# Side-chain substitutions in a minibinder against an archaeal DUF7479 protein

The target was a DUF7479 domain-containing protein from Archaea, and the sequence shown may be just one domain of it.

Target sequence: MDAKFSDSVKELIGSRGLKLDDVIDVINTAESSKRKINDGSKNLAKKRIGEATIYAVYDNDGNVETAYSHRMVLGDLQKTTDEPDPTNWVCVSCNEKAVVGTVLMTYMGITRSGPAVVCEKCGDAWVEEYLAINTIAAAEGLFEKKKA

Starting minibinder sequence: QSLAFRKAVAFLRRIQRETGLPFDPEFTVALLEEMDADDQKEFARQIFERNKEKGYLSEEVEVTEEQFETFVRLVNQ

The two are predicted to dock like this:
């Protein structure tokens, strides 16, 4: 799959401090491993590169919609409720519907449970853009400041 | 879970329903518990400002300074 970036998407990715080559790496790794989720029209893939987990959202033709990252390290899937909220995402490697769940998130010695899209079969998890660029980013910045 | 935690979560759930802001109340309160009061205020401000600036809500977002301060106070009671 050839990743394709519009000028506006390149600008967005650059404004977030991400390299296009790293986003391409995330996509190629996910297409090879099938470790991604898909909602019928788009894919969400992730890869830990350096000190960040980098995400790419792209359609089935390789057009990249967005990319984002977080520095928090995702840990174990915690409990899901008896009736976890369904999503439109399917875990591609497991061919199983993904659900809203909770995973451990650790940064700079602080560990708390946070929401993610999870596959209950393999235990893998994906953080959605809204959480990564807002809540997680704000917390990371404040935690980094205290350690400086 | 403490009573203060549950009250803060309930307040944020109400704010989320009223504004449509895409945040997770329990996770937000959990992170606030790792911060001192000054950082809590800044964190709360960033949560709401970042959501407004990124356009996750179409237009009419009404979160007041009093609402920000109220939820920080609830976490600290």
């Amino acid at each position: 799959m050839d990743a394709k970036f519009s000028d506006s998407v390149k600008e967005l990715i650059g404004s977030r401090g991400l390299k296009l080559d790293d986003v391409i790496d995330v996509i190629n790794t996910a297409e090879s491993s099938k470790r991604k989720i898909n909602d019928g029209s788009k894919n969400l893939a992730k890869k830990r590169i350096g000190e960040a987990t980098i995400y790419a959202v792209y359609d089935n033709d390789g057009n990249v919609e967005t990319a984002y990252s977080h520095r928090m390290v995702l840990g174990d899937l915690q409990k899901t409720t008896d009736e976890p909220d369904p999503t439109n995402w399917v875990c591609v490697s497991c061919n199983e519907k993904a659900v809203v769940g909770t995973v451990l998130m650790t940064y700079m010695g602080i560990t708390r449970s946070g929401p993610a899209v999870v596959c209950e079969k393999c235990g893998d998890a994906w953080v959605e853009e809204y959480l990564a660029i807002n809540t997680i980013a704000a917390a990371e910045g404040l935690f980094e400041k205290k350690k400086a | 879970q403490s009573l203060a935690f549950r009250k803060a979560v309930a307040f944020l759930r109400r704010i989320q329903r009223e504004t449509g802001l895409p945040f997770d109340p329990e996770f937000t309160v959990a992170l606030l518990e790792e911060m001192d009061a000054d950082d809590q205020k800044e964190f709360a401000r960033q949560i709401f400002e970042r959501n407004k600036e990124k356009g996750y809500l179409s237009e009419e977002v009404e979160v007041t300074e009093e609402q920000f301060e109220t939820f920080v106070r609830l976490v600290n009671q």

All structures and outcomes described here were predicted by computer and judged at the modelled interface, not measured.

## 1. Ala30Tyr

Ala30, in the binder's second helix, rested against the target's Arg112. Replacing it with tyrosine left predicted affinity about where it had been. The much larger ring touched the same arginine and found no other steady partner, so the extra bulk apparently had little to offer. The substitution was not kept.

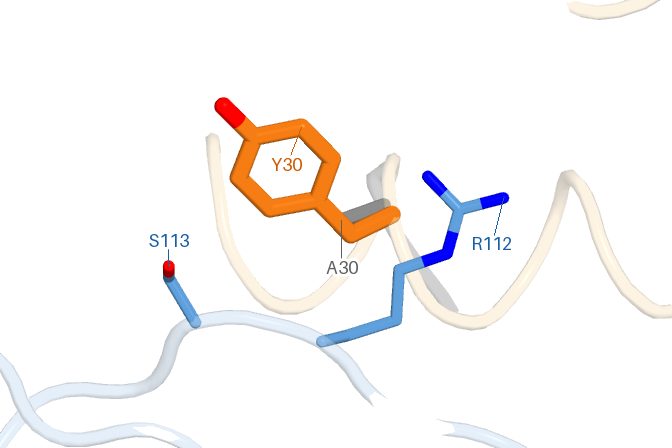
Ala30Tyr beside the target's Arg112 and Ser113, with the old side chain in gray, the new one in orange and target residues in blue. Here and below, any dashes link polar atoms that lie close in one sampled model; only those that persist from model to model count as bonds in the text.

## 2. Pro22Asp

This variant put a negatively charged aspartate in place of Pro22, a binder loop residue lying against the target's Tyr130. It scored about level with the starting design in silico and was set aside. Aspartate still met the tyrosine, which suggests that this contact did not require a proline ring. Elsewhere, the binder's Asn51 lost its hydrogen bond to the target's Asn134, with no evident net cost.

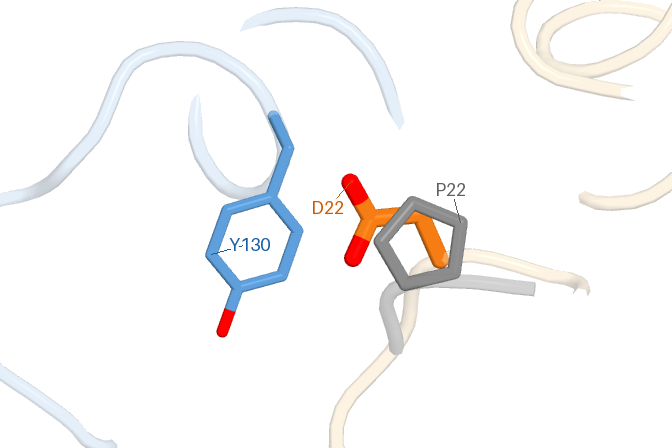
Pro22Asp next to the target's Tyr130.

## 3. Glu34Ala

Glu34, in the binder's second helix, formed a salt bridge with the target's Arg112 and also touched its Ile110 and Phe143. Trimming it to alanine made no real difference to predicted binding, so glutamate stayed.

Alanine kept the contacts with Ile110 and Phe143 but lost the arginine. The binder's Glu33 also lost its salt bridge to Arg112, while the binder's Leu31 came into contact with that residue. These charge pairs may have contributed little overall, as often happens where water competes for charged groups.

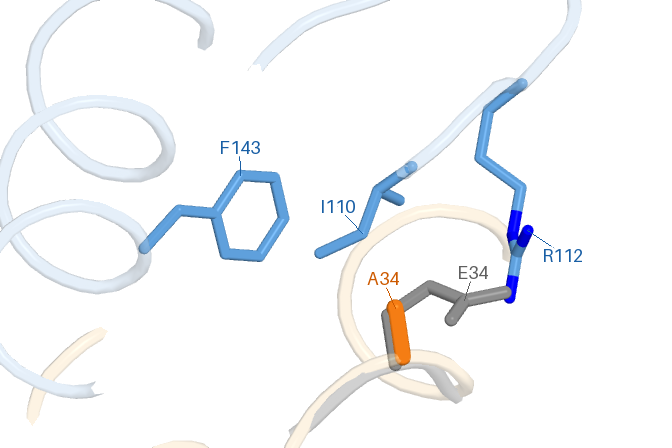
Glu34Ala with the target's Ile110, Arg112 and Phe143.

## 4. Glu33Gln

The neighboring binder residue, Glu33, also formed a salt bridge with the target's Arg112. Here it became glutamine, which is similar in shape but uncharged. The variant was neither a better nor a poorer predicted binder and was not carried forward. Glutamine made a hydrogen bond to the same arginine, and that seems to have been an adequate replacement.

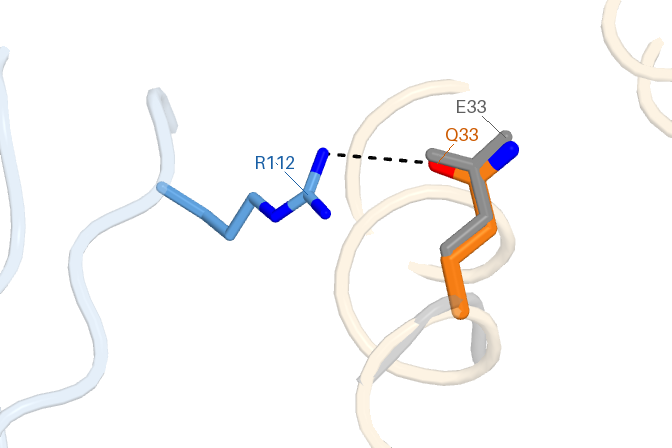
Glu33Gln facing the target's Arg112.

## 5. Met35Val

Met35, in the loop between the binder's second and third helices, lay across Ala139, Leu142 and Phe143 on a target helix. Exchanging it for valine was predicted to impair binding, and the starting sequence remained the best design so far.

Of those target residues, valine reached only Leu142. Other contacts shifted too, with the binder's Glu42 parting from the target's Leu142. The likely explanation is that a short, branched side chain could not cover this hydrophobic patch as the long, flexible methionine had.

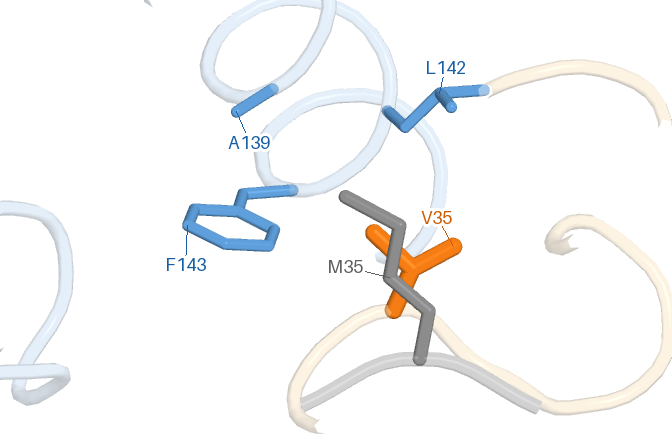
Met35Val with the target's Ala139, Leu142 and Phe143.

## 6. Lys54Asn

Lys54, at the end of the binder's third helix, only grazed the target's Ile133. With asparagine in its place, predicted affinity rose sharply, and this variant became the best design so far.

Asn54 settled against Ile133 and formed a hydrogen bond with the target's Asn134, which the binder's Asn51 now also pressed against. The short amide probably suited this spot because it placed a hydrogen-bonding group at the distance Asn134 required, whereas the long lysine had made little use of the surface.

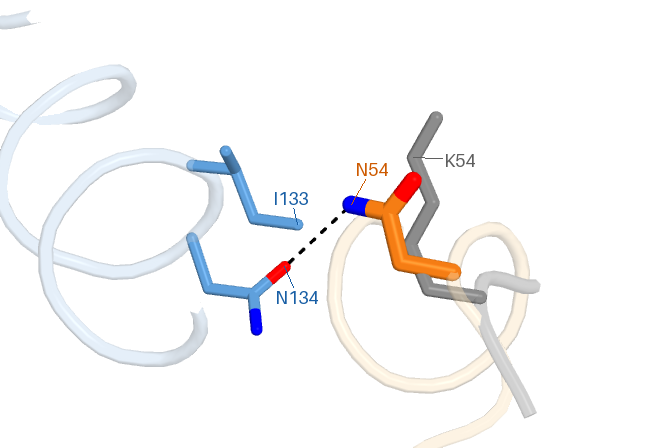
Lys54Asn beside the target's Ile133 and Asn134.

## 7. Tyr56Phe

In the design now carrying Asn54, the binder's loop residue Tyr56 leaned on the target's Tyr130. Changing it to phenylalanine removed only the hydroxyl group. The variant underperformed in silico and was dropped.

The ring still touched Tyr130 and even added a contact with the target's Ile133, so the contacts do not explain the decline. One possibility is that the more polar tyrosine better suited this edge of the interface.

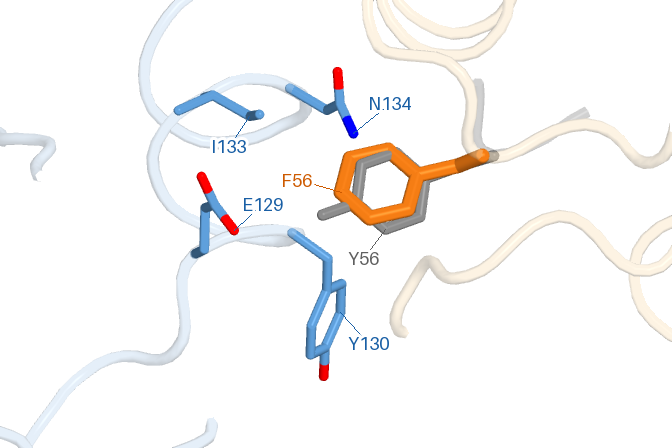
Tyr56Phe among the target's Glu129, Tyr130, Ile133 and Asn134.

## 8. Arg50Phe

Arg50, in the binder's third helix, stretched along the target's Asn134, Ala137 and Ala138 and donated a hydrogen bond to the backbone of its Ile133. Substituting phenylalanine produced a far poorer predicted binder, so arginine was retained.

The ring touched Ile133 and Asn134 but made no hydrogen bond and missed both alanines. Farther away, the binder's Asp36 and Asp39 lost their salt bridges to the target's Lys146, and Asp39 paired with the target's Lys145 instead. A rigid, neutral ring was probably a poor stand-in for a long, positively charged chain able to lie along the target helix.

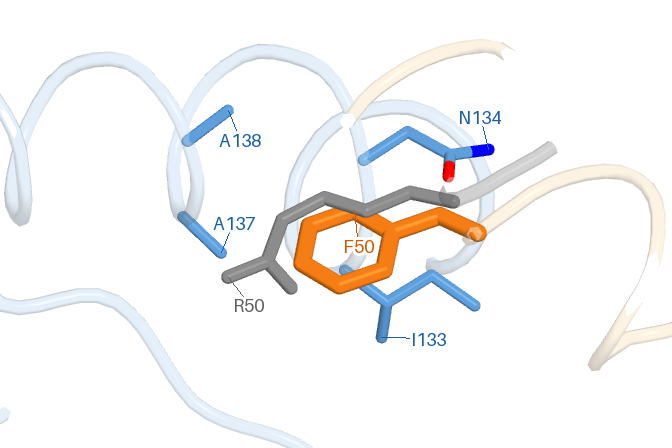
Arg50Phe with the target's Ile133, Asn134, Ala137 and Ala138.

## 9. Glu42Trp

Tryptophan was tried in place of Glu42, which sat in the binder's third helix against the target's Leu142. Predicted affinity barely moved, and the substitution was not adopted. The large ring had the same leucine as its only steady partner, while the binder's Phe43 lost touch with that leucine and its Met35 with the target's Ala139. Any benefit from added hydrophobic surface may have been offset by such shifts.

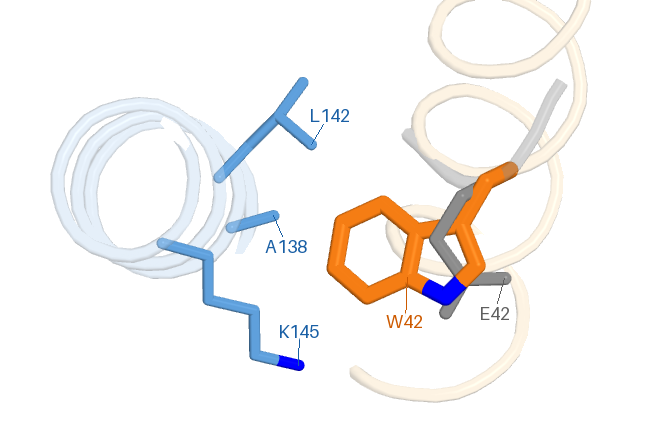
Glu42Trp near the target's Ala138, Leu142 and Lys145.

## 10. Arg50Asn

This variant placed a small, polar asparagine at binder position 50, where arginine had bonded to the target's Ile133 backbone and touched its Asn134, Ala137 and Ala138. In silico, it scored far below the best design so far and was discarded.

Only the contact with Asn134 survived. Asparagine and phenylalanine differ greatly, yet both lacked a positive charge and both failed to reach the alanines. That points to reach, charge or both as the requirement here.

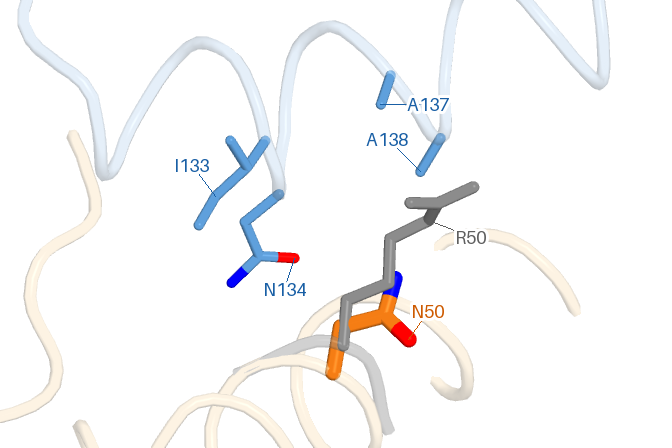
Arg50Asn alongside the target's Ile133, Asn134, Ala137 and Ala138.

## 11. Phe68Leu

Phe68, in the binder's fourth helix, had no lasting contact with the target. Its replacement by leucine was predicted to improve binding, and Leu68 joined Asn54 in the best design so far.

Leucine did not engage the target either, so interface contacts cannot account for the gain. A smaller hydrophobic side chain might have let the binder's own helices fit together more comfortably, but that is conjecture.

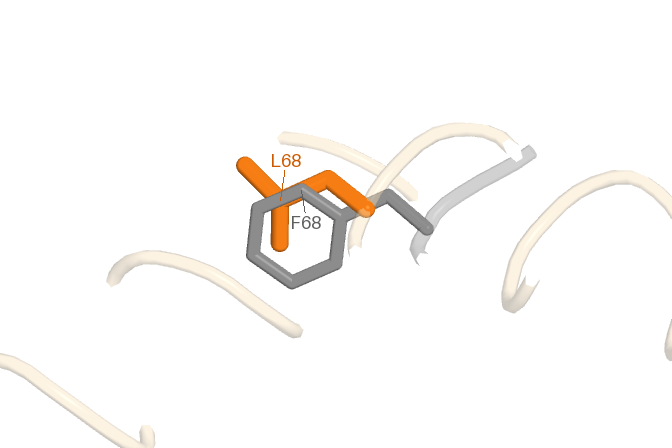
Phe68Leu, with no target residue close enough to be drawn.

## 12. Phe23Val

The binder's loop residue Phe23, which brushed the target's Tyr130 and Thr135, was reduced to valine. This variant outperformed the best design so far in silico and took its place.

Valine made only a glancing contact with Thr135, but the binder's Tyr56 gained a hydrogen bond to the target's Glu129. The benefit may therefore have been indirect, with removal of a bulky ring allowing nearby residues to settle. The new bond also suggests a use for the hydroxyl that Tyr56Phe had removed.

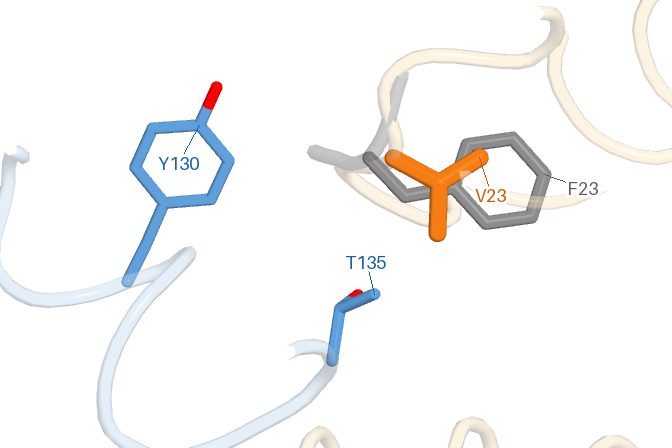
Phe23Val near the target's Tyr130 and Thr135.

## 13. Arg50Lys

With Val23, Asn54 and Leu68 in place, the binder's Arg50 still bonded to the target's Ile133 backbone and lay along its Asn134, Ala137 and Ala138. Swapping it for lysine left predicted binding essentially unchanged, so arginine stayed.

Lysine preserved the contacts with Asn134 and both alanines, though not the backbone hydrogen bond. The salt bridges from the binder's Asp36 and Asp39 to the target's Lys146 also disappeared. Since these losses were tolerated, the large penalties for phenylalanine and asparagine more likely came from giving up a long, positive side chain that covered the alanines.

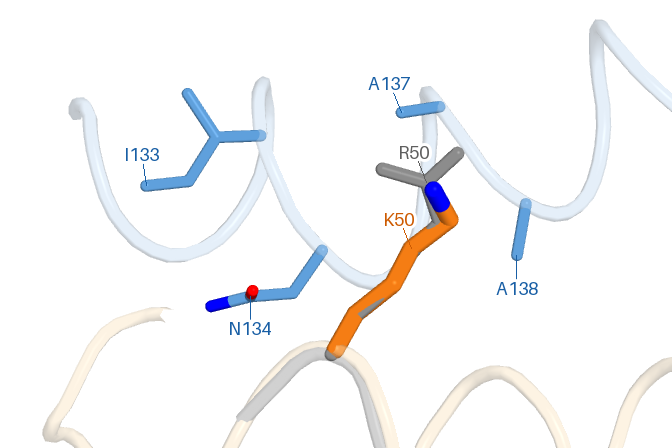
Arg50Lys with the target's Ile133, Asn134, Ala137 and Ala138.

## 14. Glu42Tyr

The binder's Glu42, still resting on the target's Leu142, was next changed to tyrosine. The result was a comparable predicted binder, which was not taken further. Tyrosine kept the leucine contact, while the binder's Phe43 and Gln46 lost contacts with the target's Thr135 and Ala138, respectively. As with tryptophan, an aromatic ring here seemed to bring no net advantage.

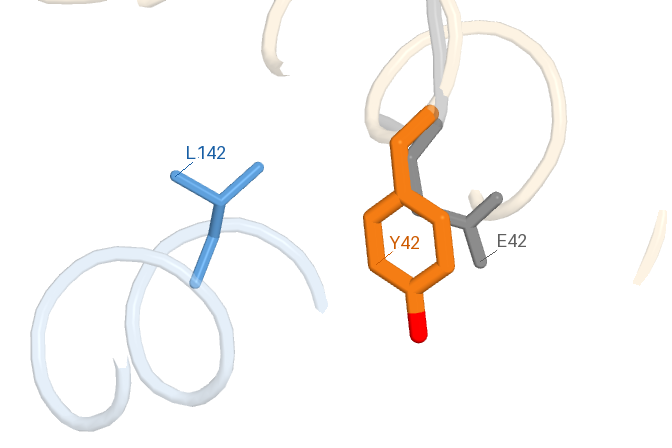
Glu42Tyr beside the target's Leu142.

## 15. Asn76Arg

Asn76, near the end of the binder's fourth helix, made no sustained contact with the target. An arginine there had no appreciable effect on predicted affinity and was not retained. Despite its length and charge, it also found no steady partner, presumably because the position lay too far from the interface.

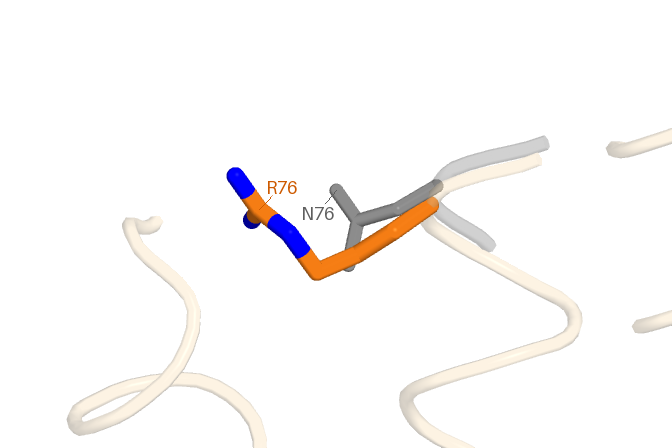
Asn76Arg, with no target residue near enough to be shown.

## 16. Asp24Ser

Asp24, in a binder loop, sat against the target's Pro115 and was replaced by the smaller, neutral serine. The variant roughly matched the best design so far in silico and did not displace it. Serine maintained the proline contact, which suggests that the negative charge was not needed for it.

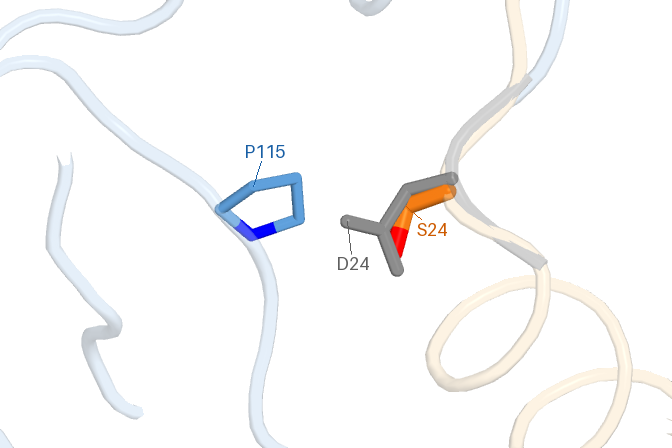
Asp24Ser next to the target's Pro115.

## 17. Pro22Ser

Serine was also tried at the binder's Pro22, which lay against the target's Tyr130. Predicted affinity held about steady, and proline was kept.

Serine touched the same tyrosine, as aspartate had, so this position appeared tolerant. The binder's Asn51 and Tyr56 lost their respective hydrogen bonds to the target's Asn134 and Glu129 without a clear penalty. That is a reason not to credit the Glu129 bond alone for the gain from Phe23Val.

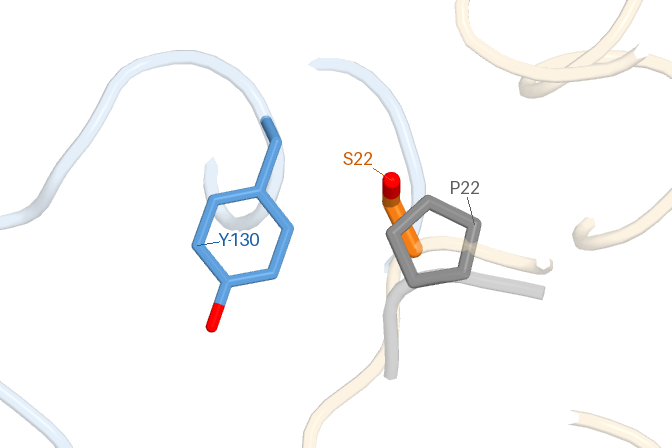
Pro22Ser beside the target's Tyr130.

## 18. Ala30Gln

By this stage, the binder's Ala30 both touched the target's Arg112 and hydrogen-bonded to it through its own backbone. Substituting glutamine was predicted neither to improve nor to impair binding, so alanine remained. Glutamine stayed against the arginine and bonded to the backbone of the target's Ser113, but the bond to Arg112 was lost. Trading one hydrogen bond for another plausibly left the balance even.

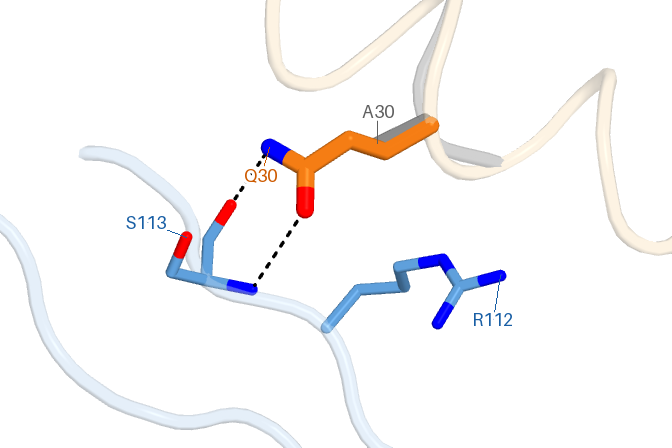
Ala30Gln with the target's Arg112 and Ser113.

## 19. Ala44Leu

Ala44, in the binder's third helix, had no persistent contact with the target. Enlarging it to leucine gave a variant that scored on a par with the best design so far in silico, and it was not kept. Leucine likewise did not engage the target, so the added bulk was apparently accommodated without helping the interface.

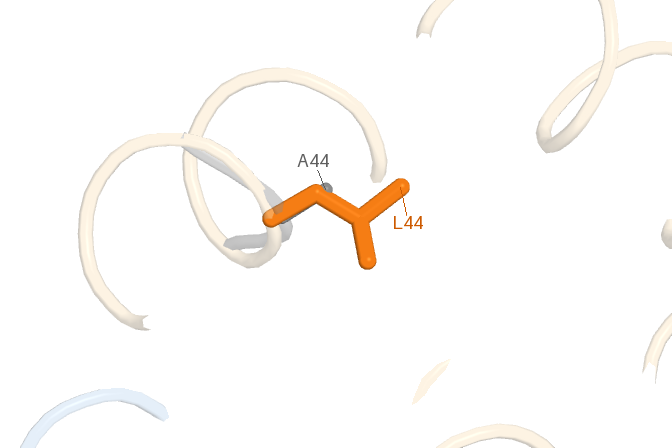
Ala44Leu, with no target residue within drawing range.

## What the predictions favor for this target

The best design overall was variant 12, which combined Phe23Val, Lys54Asn and Phe68Leu. It was a far better predicted binder than the starting design, and its interface was modelled with confidence.

Final sequence: QSLAFRKAVAFLRRIQRETGLPVDPEFTVALLEEMDADDQKEFARQIFERNKENGYLSEEVEVTEEQLETFVRLVNQ

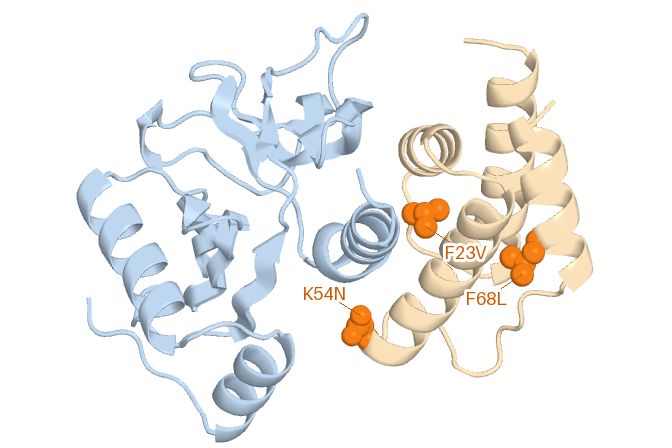
The whole final complex, with the target in pale blue, the binder in pale orange and the side chains that differ from the start as orange spheres.

The predictions favored a hydrophobic center. The binder's Phe27 nestled among the target's Met105, Pro115, Leu131, Thr135 and Ile136, while its Leu31, Met35, Phe43 and Ile47 covered the target's helical face from Thr135 to Phe143. Only Met35 in this group was varied, and the long methionine was preferred to valine.

The largest effects arose around the target's Ile133 to Ala138. There the predictions favored a short hydrogen-bonding asparagine at binder position 54, a long, positive arginine or lysine at 50, and tyrosine over phenylalanine at 56. Smaller aliphatic residues were also preferred to phenylalanine at binder positions 23 and 68, probably for indirect reasons.

Salt bridges to the target's Arg112 and Lys146 could be lost with little predicted cost, and the substitutions tried at binder positions 22, 24, 30, 33, 34, 42, 44 and 76 changed little. Extra bulk alone brought no gain. What the predictions argued against was shortening the binder's Met35 to valine, removing the hydroxyl from its Tyr56 and, above all, giving position 50 a neutral side chain that could not reach the target's Ala137 and Ala138.